The target is a colicin E3-like ribonuclease domain-containing protein from bdelloid rotifers, and the sequence shown may be just one domain of it.

Target sequence: MQPSESAVWTKLKPWRGAVKRDDAGDLYQWDYTHGDIEVYNSRGEHKGCIDPTTGAKTKPPVKGRKITV

Its site centres on a stretch running from Lys13 to Asp23, rich in basic side chains and flanked by Trp9 and Tyr32. The binder is an antibody Fv.

Starting design: VH: QVHLQQSGAELLRPGTSVKMSCKASGYTFTKYDIGWTKQRPGHGLEWIGDIYLSDGFTNYNEKFKGKATLTADKSSSTAYMQFSSLTSEDSAIYYCARRGKVNPDVAVYDYWGQGTSVTVSS VL: DIILTQDELSNPVTSGESVSISCRSSKSLLDNSGNIYLNWFLQRPGQSPQLLIYLLSNRYSGVSDRFSGSGSGTDFTLEISRVKAEDVGVYYCQQDLDFPFTFGGGTKLEIK

Predicted complex (target, then binder):
Amino acid sequence: MQPSESAVWTKLKPWRGAVKRDDAGDLYQWDYTHGDIEVYNSRGEHKGCIDPTTGAKTKPPVKGRKITV
Amino acid sequence: QVHLQQSGAELLRPGTSVKMSCKASGYTFTKYDIGWTKQRPGHGLEWIGDIYLSDGFTNYNEKFKGKATLTADKSSSTAYMQFSSLTSEDSAIYYCARRGKVNPDVAVYDYWGQGTSVTVSS
Amino acid sequence: DIILTQDELSNPVTSGESVSISCRSSKSLLDNSGNIYLNWFLQRPGQSPQLLIYLLSNRYSGVSDRFSGSGSGTDFTLEISRVKAEDVGVYYCQQDLDFPFTFGGGTKLEIK
Repeated sequence: MQPSESAVWTKLKPWRGAVKRDDAGDLYQWDYTHGDIEVYNSRGEHKGCIDPTTGAKTKPPVKGRKITV
Repeated sequence: QVHLQQSGAELLRPGTSVKMSCKASGYTFTKYDIGWTKQRPGHGLEWIGDIYLSDGFTNYNEKFKGKATLTADKSSSTAYMQFSSLTSEDSAIYYCARRGKVNPDVAVYDYWGQGTSVTVSS
Repeated sequence: DIILTQDELSNPVTSGESVSISCRSSKSLLDNSGNIYLNWFLQRPGQSPQLLIYLLSNRYSGVSDRFSGSGSGTDFTLEISRVKAEDVGVYYCQQDLDFPFTFGGGTKLEIK
């Protein structure tokens, strides 16, 4: 699935680089390797992954995984 | 047509504060973010931070945290930047710019205000 | 912070000639999306910056096809063909891959 085909992804708001954001302050990054979406909180702490078709959680948080905010 | 109108030039004393404005027209204000940039001769352009108009979230360059405060008034389609504890280093031209979406995944500073000149003199 | 370095042009440019403006980044601006997050702005004398090029090589709406951008993940070039008087000003590269967003020091274009 391409990012342009995912309503879960396309409705998100551009933030920086390839990272997108929702109105709750969560941050999203497309995982081209696994075909799901990485999710982080507003402090950049990993929240797990979601399915790009359904938005359902696919993977739990990985402790210590972060992105810059 | 998209337009960003900034407030007029400021002449201020050290230790005071200033609040400058950026009034947007020609588009839906809350659909786009506003960023602020400082320009001094010899120091180029420095990004200060962005304000996300849909929810009021702010993101600051660490260099300006505690110095700059970004706010907005949705009813007047106006973004504001306040600087505190002014010094001569704050003498600069300050620009606001809209983060326009060039596609669903990418936003860039596509429209800029005319700039607000700030002079801090002792 | 990502540092962008721009060189000075050594000589004023003759109207109608082509010119290349360089920009180098301390870190790759290529992302796993395949995009290179490098933008170009022109600031004409007495004016605010205006967007020319985004994502390395895409011309912003209304920008002349005399402007083209190219490069790798760390080395970038803005080409200006058939330089006109209206092209005079300072050209800035800018990255929006990572915070803080940063600008190059600028390259001044003058016509003799």

Binder residues carry the prefix H: for the heavy chain or L: for the light, and target residues have none. Numbering runs sequentially along each chain, following no antibody scheme. All structures and outcomes here are computed predictions, not assay results. Each round makes one or more swaps in the template, the best design so far.

## Round 1

The swaps are H:Pro104 to Asp and H:Ala107 to Leu, both in CDR-H3. The proline's backbone hydrogen-bonds to Lys20, and the alanine rests against Pro14. Carrying both, the binder is predicted to attach less firmly, so the template stands.

The new residues keep those contacts, but H:Tyr52 loses its hydrogen bond to Trp15, H:Lys101 leaves Pro14, and L:Asn32 leaves Tyr32. Either lost rigidity or added bulk could be shifting the loop.

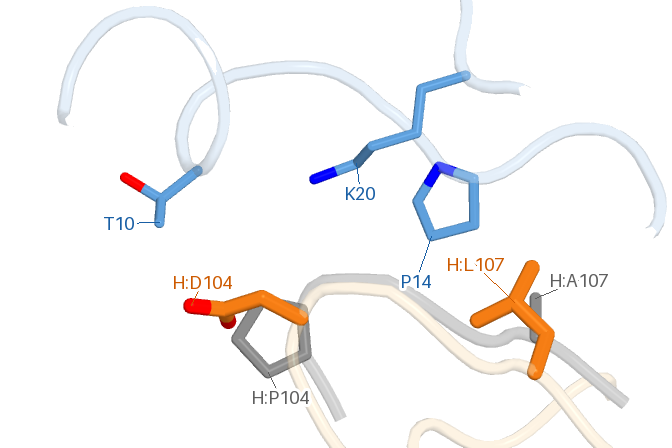
H:Pro104 to Asp and H:Ala107 to Leu near Pro14 and Lys20, with old side chains gray, new ones orange and target residues blue. In every panel, a dashed line is a polar contact in that particular model; the text goes by what most predictions agree on, which may be fewer bonds.

## Round 2

H:Asp55 to Ile is paired with L:Asn32 to Thr. The aspartate forms a salt bridge with Arg21 but sits near the like-charged Asp23, while the asparagine lies against Tyr32. The modelled variant seems no different as a binder and is not kept.

Isoleucine contacts Asp23, and threonine only grazes Tyr32. Relief of charge repulsion may offset the lost salt bridge and packing.

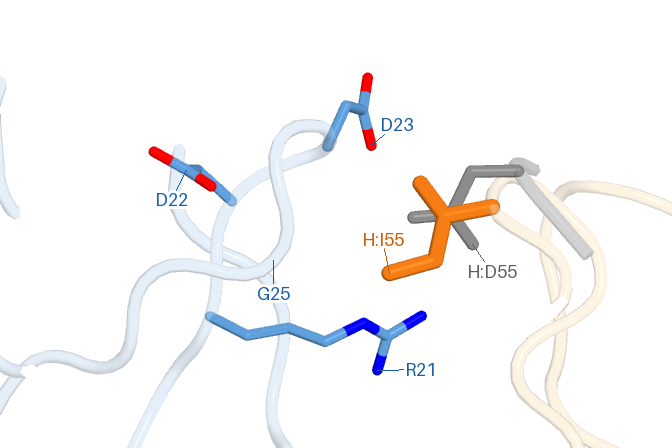
H:Asp55 to Ile beside Arg21 and Asp23.

## Round 3

The swaps are L:Asp31 to Asn and L:Phe99 to Tyr. The aspartate brushes Ala18, and the phenylalanine nestles against Trp15, Arg16 and Val69. With both in place, predicted affinity falls, and the pair is dropped.

Asparagine still brushes Ala18, while tyrosine keeps the ring contacts and adds a hydrogen bond to Trp15. The contacts do not explain the decline.

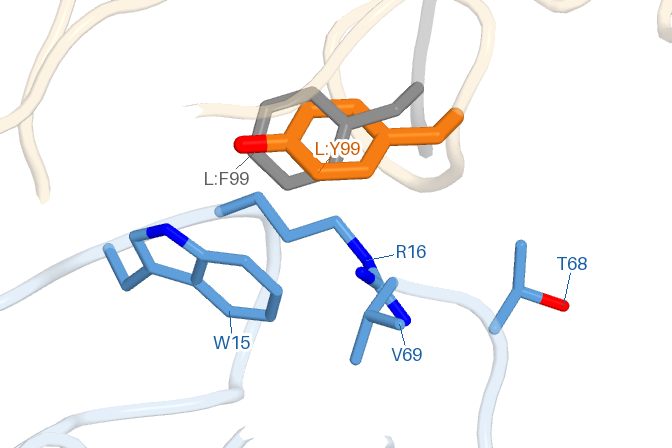
L:Phe99 to Tyr among Trp15, Arg16 and Val69.

## Round 4

L:Ser33 to Asn changes a CDR-L1 residue that touches Tyr32. The prediction is that binding goes up, and this variant becomes the template.

Asparagine reaches both Ala18 and Tyr32. Around it, L:Asp31 settles against Ala18, and L:Asn32 and L:Tyr37 gain hydrogen bonds to the backbones of Trp30 and Gly17, respectively. The slightly longer side chain seems to seat the whole loop better.

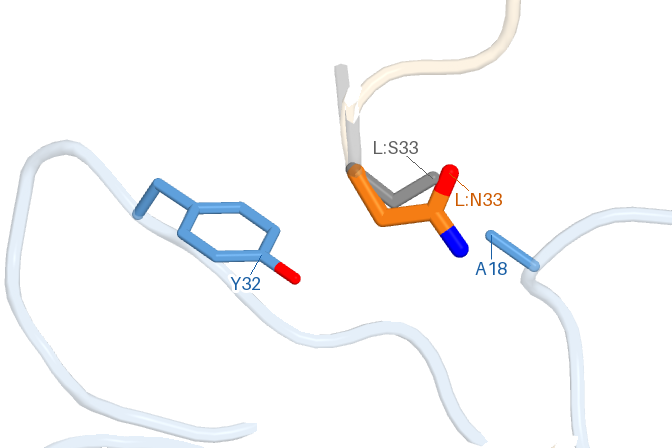
L:Ser33 to Asn beside Ala18 and Tyr32.

## Round 5

L:Asp31 to Thr replaces a residue that now lies against Ala18 and hydrogen-bonds to its backbone. The variant is predicted to perform like the template, which stays.

Threonine scarcely reaches Ala18, and the contacts from L:Asn32 to Trp30 and from L:Asn33 to Ala18 disappear. It is unclear why these losses cost so little.

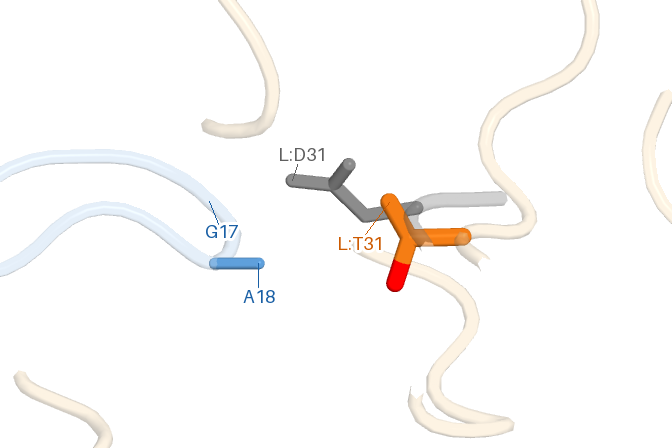
L:Asp31 to Thr near Gly17 and Ala18.

## Round 6

H:Tyr52 to Glu comes with H:Val106 to Tyr. The old tyrosine, in CDR-H2, hydrogen-bonds to Trp15 and leans on Trp15 and Arg21, while the valine skims Pro14. Carrying these swaps, the binder is expected to attach more firmly, and both enter the template.

Glutamate keeps the bond to Trp15 and forms salt bridges with Lys13 and Arg21. H:Asp33 also pairs with Lys13, H:Asn59 bonds to Trp15, and L:Leu97 gains a backbone hydrogen bond with Gly17. H:Tyr106 still only skims Pro14. Charge complementarity is a plausible reason, although this round cannot separate the swaps.

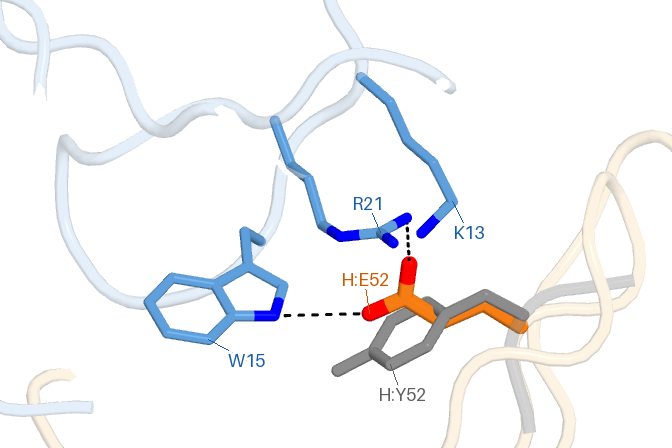
H:Tyr52 to Glu among Lys13, Trp15 and Arg21.

## Round 7

The swaps are H:Asp105 to Tyr and L:Leu97 to His. The aspartate hydrogen-bonds to Trp9 and pairs with Lys20, and the leucine's backbone bonds to that of Gly17. The modelled variant appears to be a much weaker binder and is discarded.

Tyrosine reaches Pro3, Ser4 and Trp9 but gives up the salt bridge. The histidine's backbone bonds to Arg16 instead of Gly17, and H:Asp33 loses Lys13. The new contacts seem a poor exchange, though either swap could be responsible.

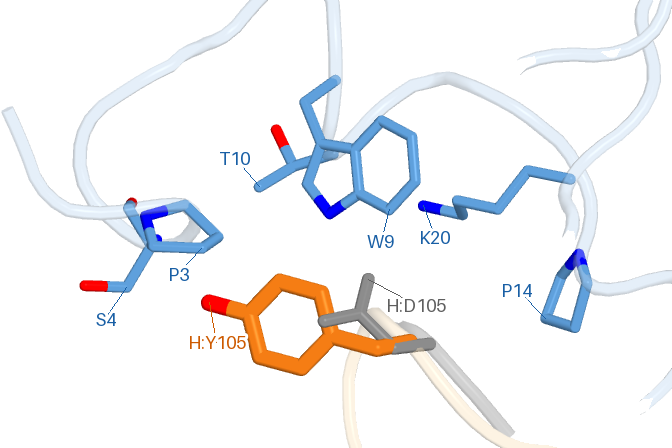
H:Asp105 to Tyr with Pro3, Ser4, Trp9 and Lys20.

## Round 8

H:Lys101 to Arg alters a CDR-H3 residue now in only faint contact with Pro14. With arginine in place, predicted affinity holds, and the template keeps lysine.

Arginine fits more closely against Pro14, but the charge is unchanged and the extra contact apparently adds little.

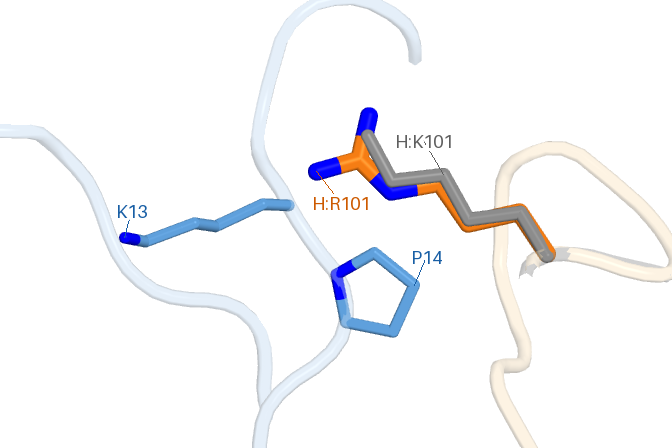
H:Lys101 to Arg near Lys13 and Pro14.

## Round 9

H:Asn59 to Met is combined with L:Asn32 to Phe. The former asparagine hydrogen-bonds to Trp15, while the latter bonds to the Trp30 backbone and touches Tyr32. The computed verdict is that binding goes down, so neither swap is kept.

Methionine lies against Trp15, phenylalanine merely brushes Gln29 and Tyr32, and H:Glu52 also loses its bond to Trp15. Neither new side chain can replace an amide's hydrogen bonding, which may account for the decline.

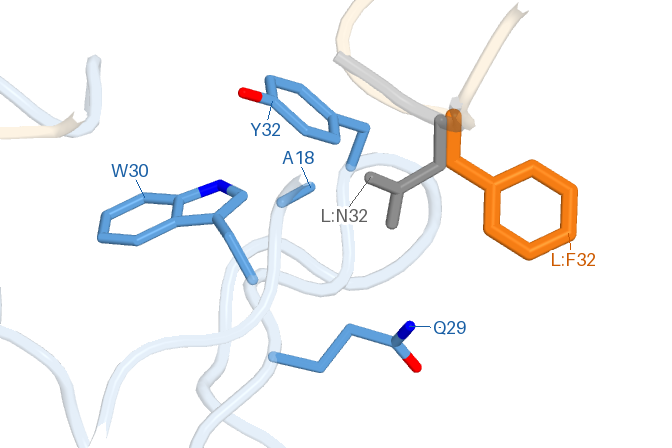
L:Asn32 to Phe near Gln29, Trp30 and Tyr32.

## Round 10

The swaps are H:Glu52 to Trp and H:Ala107 to Val. The glutamate bridges Lys13 and Arg21 and bonds to Trp15, while the alanine touches Pro14. The variant is predicted to fall far short of the template and is set aside.

Tryptophan lies against Lys13 and Trp15 without salt bridges, and valine still meets Pro14. H:Asn59 loses its bond to Trp15, and L:Asp31 leaves Ala18. Lost charge pairing, crowding at Pro14, or both could be at work.

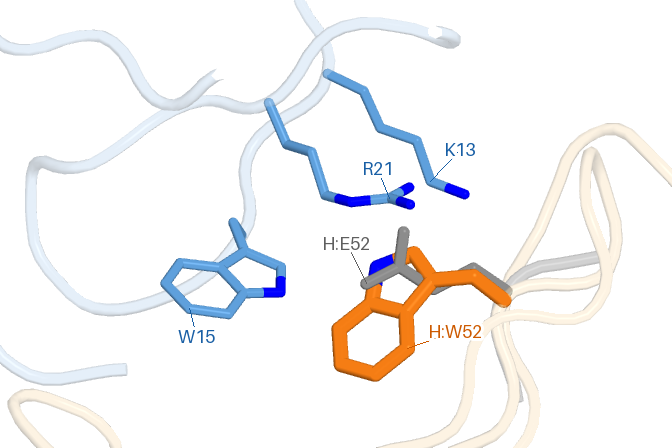
H:Glu52 to Trp among Lys13, Trp15 and Arg21.

## Round 11

L:Leu97 to Tyr changes the CDR-L3 residue whose backbone bonds with Gly17. Carrying it, the binder is predicted to attach less firmly, and leucine stays.

Tyrosine makes only glancing contact with Arg16 and Gly17. In neighbouring CDR-L1, the bonds to Ala18 from L:Asp31 and to Trp30 from L:Asn32 vanish. Leucine may help position both loops.

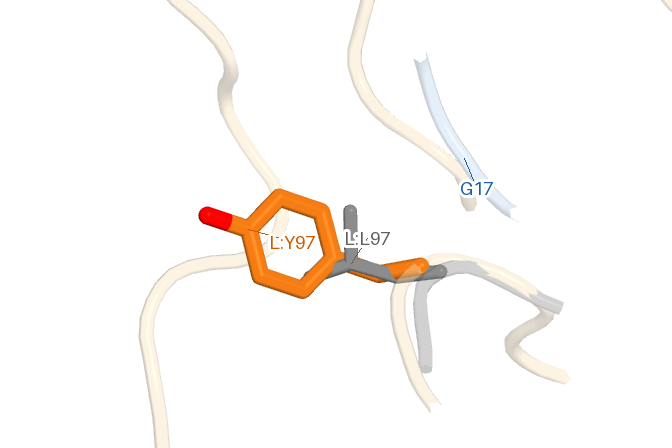
L:Leu97 to Tyr beside Gly17.

## Round 12

L:Leu97 to Gly removes the side chain at the same Gly17 contact. The modelled variant appears to be a weaker binder and is not adopted.

The backbone now bonds to Arg16 instead, and the same CDR-L1 bonds are lost. Since both a larger and a smaller residue disturb them, leucine's particular shape probably matters.

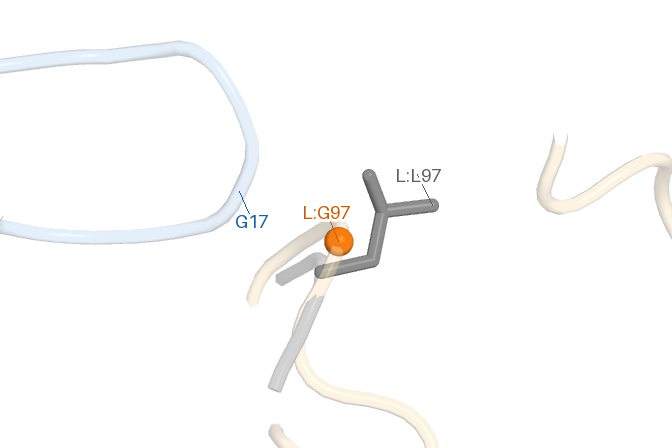
L:Leu97 to Gly beside Gly17.

## Round 13

L:Leu97 to Pro puts a ring into the backbone facing Gly17. With proline there, predicted affinity falls sharply, and the template is unchanged.

Again the backbone bond moves to Arg16 and the CDR-L1 bonds disappear, while H:Glu52 also sits less closely against Lys13. Proline's restricted backbone may compound the loss of leucine's shape.

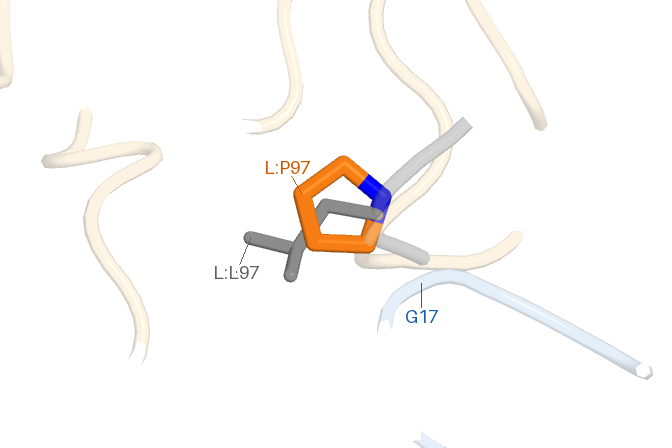
L:Leu97 to Pro beside Gly17.

## Round 14

L:Tyr37 to Trp replaces a CDR-L1 residue that rests on Gly17 and hydrogen-bonds to the backbones of Gly17 and Ala18. The prediction is that binding goes far down, so tyrosine remains.

Tryptophan touches both residues but bonds to neither, and L:Asp31 and L:Asn32 lose their backbone partners too. This exposed target backbone seems to need a well-placed hydroxyl more than a larger ring.

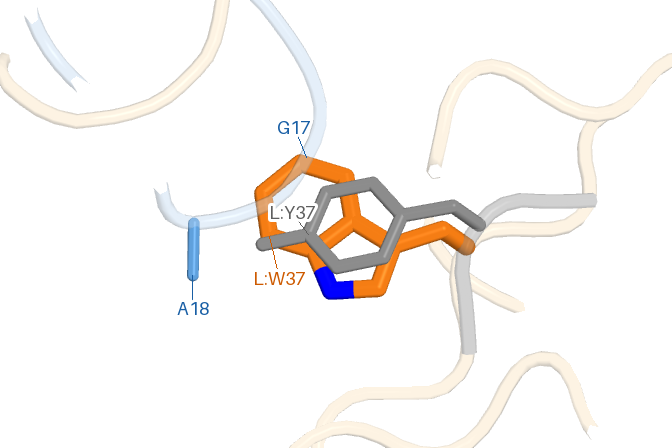
L:Tyr37 to Trp against Gly17 and Ala18.

## Round 15

H:Glu52 to Trp is now made alone, at the residue linking Lys13, Trp15 and Arg21. The variant is predicted to underperform the template and is dropped.

Tryptophan touches all of these, but the salt bridges and hydrogen bond are gone, as is the bond from H:Asn59 to Trp15. This supports a preference for an acid here. The steeper decline in round 10 suggests that H:Ala107 to Val added its own cost.

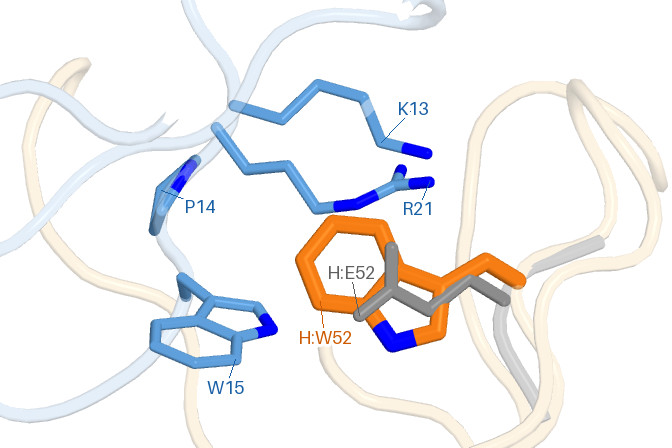
H:Glu52 to Trp with Lys13, Pro14, Trp15 and Arg21.

## Round 16

H:Asp55 to Asn changes the residue that pairs with Arg21 while lying close to Asp23. Carrying it, the binder is expected to attach more firmly, and it becomes the template.

Asparagine gives up the salt bridge but rests against Asp23 and hydrogen-bonds to the Asp22 backbone. H:Phe57 gains contacts with Ala24, Gly25 and Ser42. The amide probably helps by removing repulsion while still bonding, a combination that the isoleucine of round 2 could not offer.

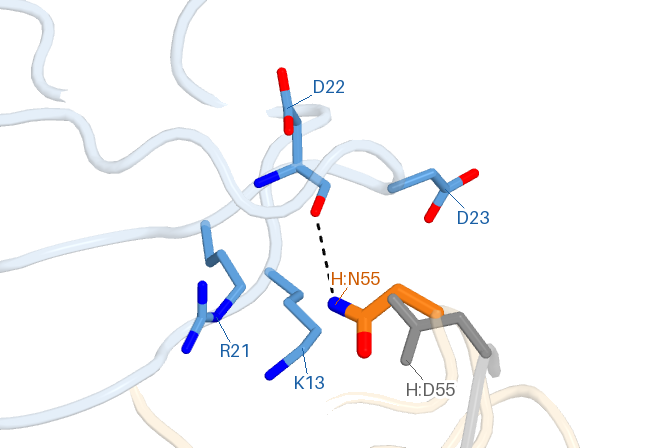
H:Asp55 to Asn near Arg21, Asp22 and Asp23.

## Round 17

H:Asp33 to Trp replaces the CDR-H1 salt-bridge partner of Lys13. The modelled variant appears to be a far weaker binder and is not kept.

Tryptophan hardly reaches Pro14. H:Glu52 loses its bond to Trp15 and ends up near the like-charged Asp23, while H:Asn55 loses its bond to Asp22. Removing the acid and adding bulk seems to unsettle the whole polar network.

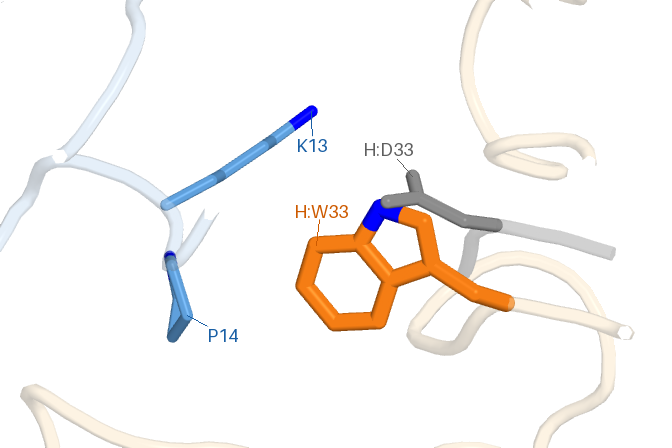
H:Asp33 to Trp near Lys13 and Pro14.

## What the target wants

The best design is that of round 16, which carries L:Ser33 to Asn, H:Tyr52 to Glu, H:Val106 to Tyr and H:Asp55 to Asn. It is predicted to bind far better than the start, and its interface is modelled with confidence.

Final design: VH: QVHLQQSGAELLRPGTSVKMSCKASGYTFTKYDIGWTKQRPGHGLEWIGDIELSNGFTNYNEKFKGKATLTADKSSSTAYMQFSSLTSEDSAIYYCARRGKVNPDYAVYDYWGQGTSVTVSS VL: DIILTQDELSNPVTSGESVSISCRSSKSLLDNNGNIYLNWFLQRPGQSPQLLIYLLSNRYSGVSDRFSGSGSGTDFTLEISRVKAEDVGVYYCQQDLDFPFTFGGGTKLEIK

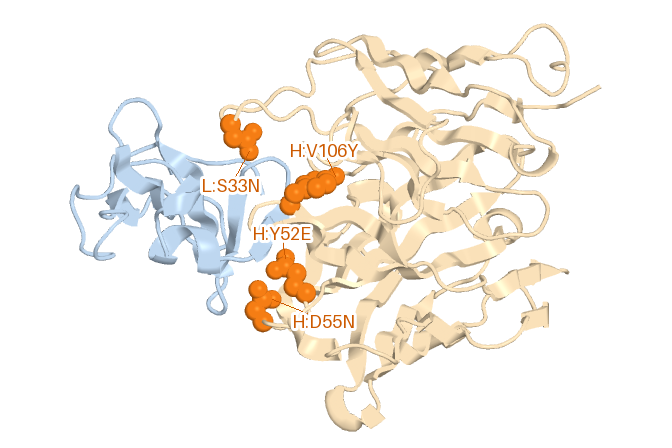
The whole final complex, with the target pale blue, the binder pale orange and side chains that differ from the start as orange spheres.

The predictions favor acids facing the target's basic residues: H:Asp33 and H:Glu52 at Lys13 and Arg21, with H:Asp105 at Lys20 and L:Asp98 at Arg16 retained throughout. Beside the acidic Asp23, they favor the neutral amide of H:Asn55.

Around Gly17, Ala18 and Tyr32, they favor L:Tyr37 for backbone hydrogen bonds, L:Asn33 for fit, and L:Leu97 over every replacement tried. The aromatic rings of H:Phe57, L:Phe99 and L:Phe101 supply packing around Arg21, Trp15 and Arg16, while the small H:Ala107 appears to suit Pro14.

The changes to avoid, according to the models, are those that trade a well-placed salt bridge or hydrogen bond for bulk, especially tryptophan at H:33, H:52 or L:37, and those that disturb the light-chain loops around Gly17, such as proline at L:97.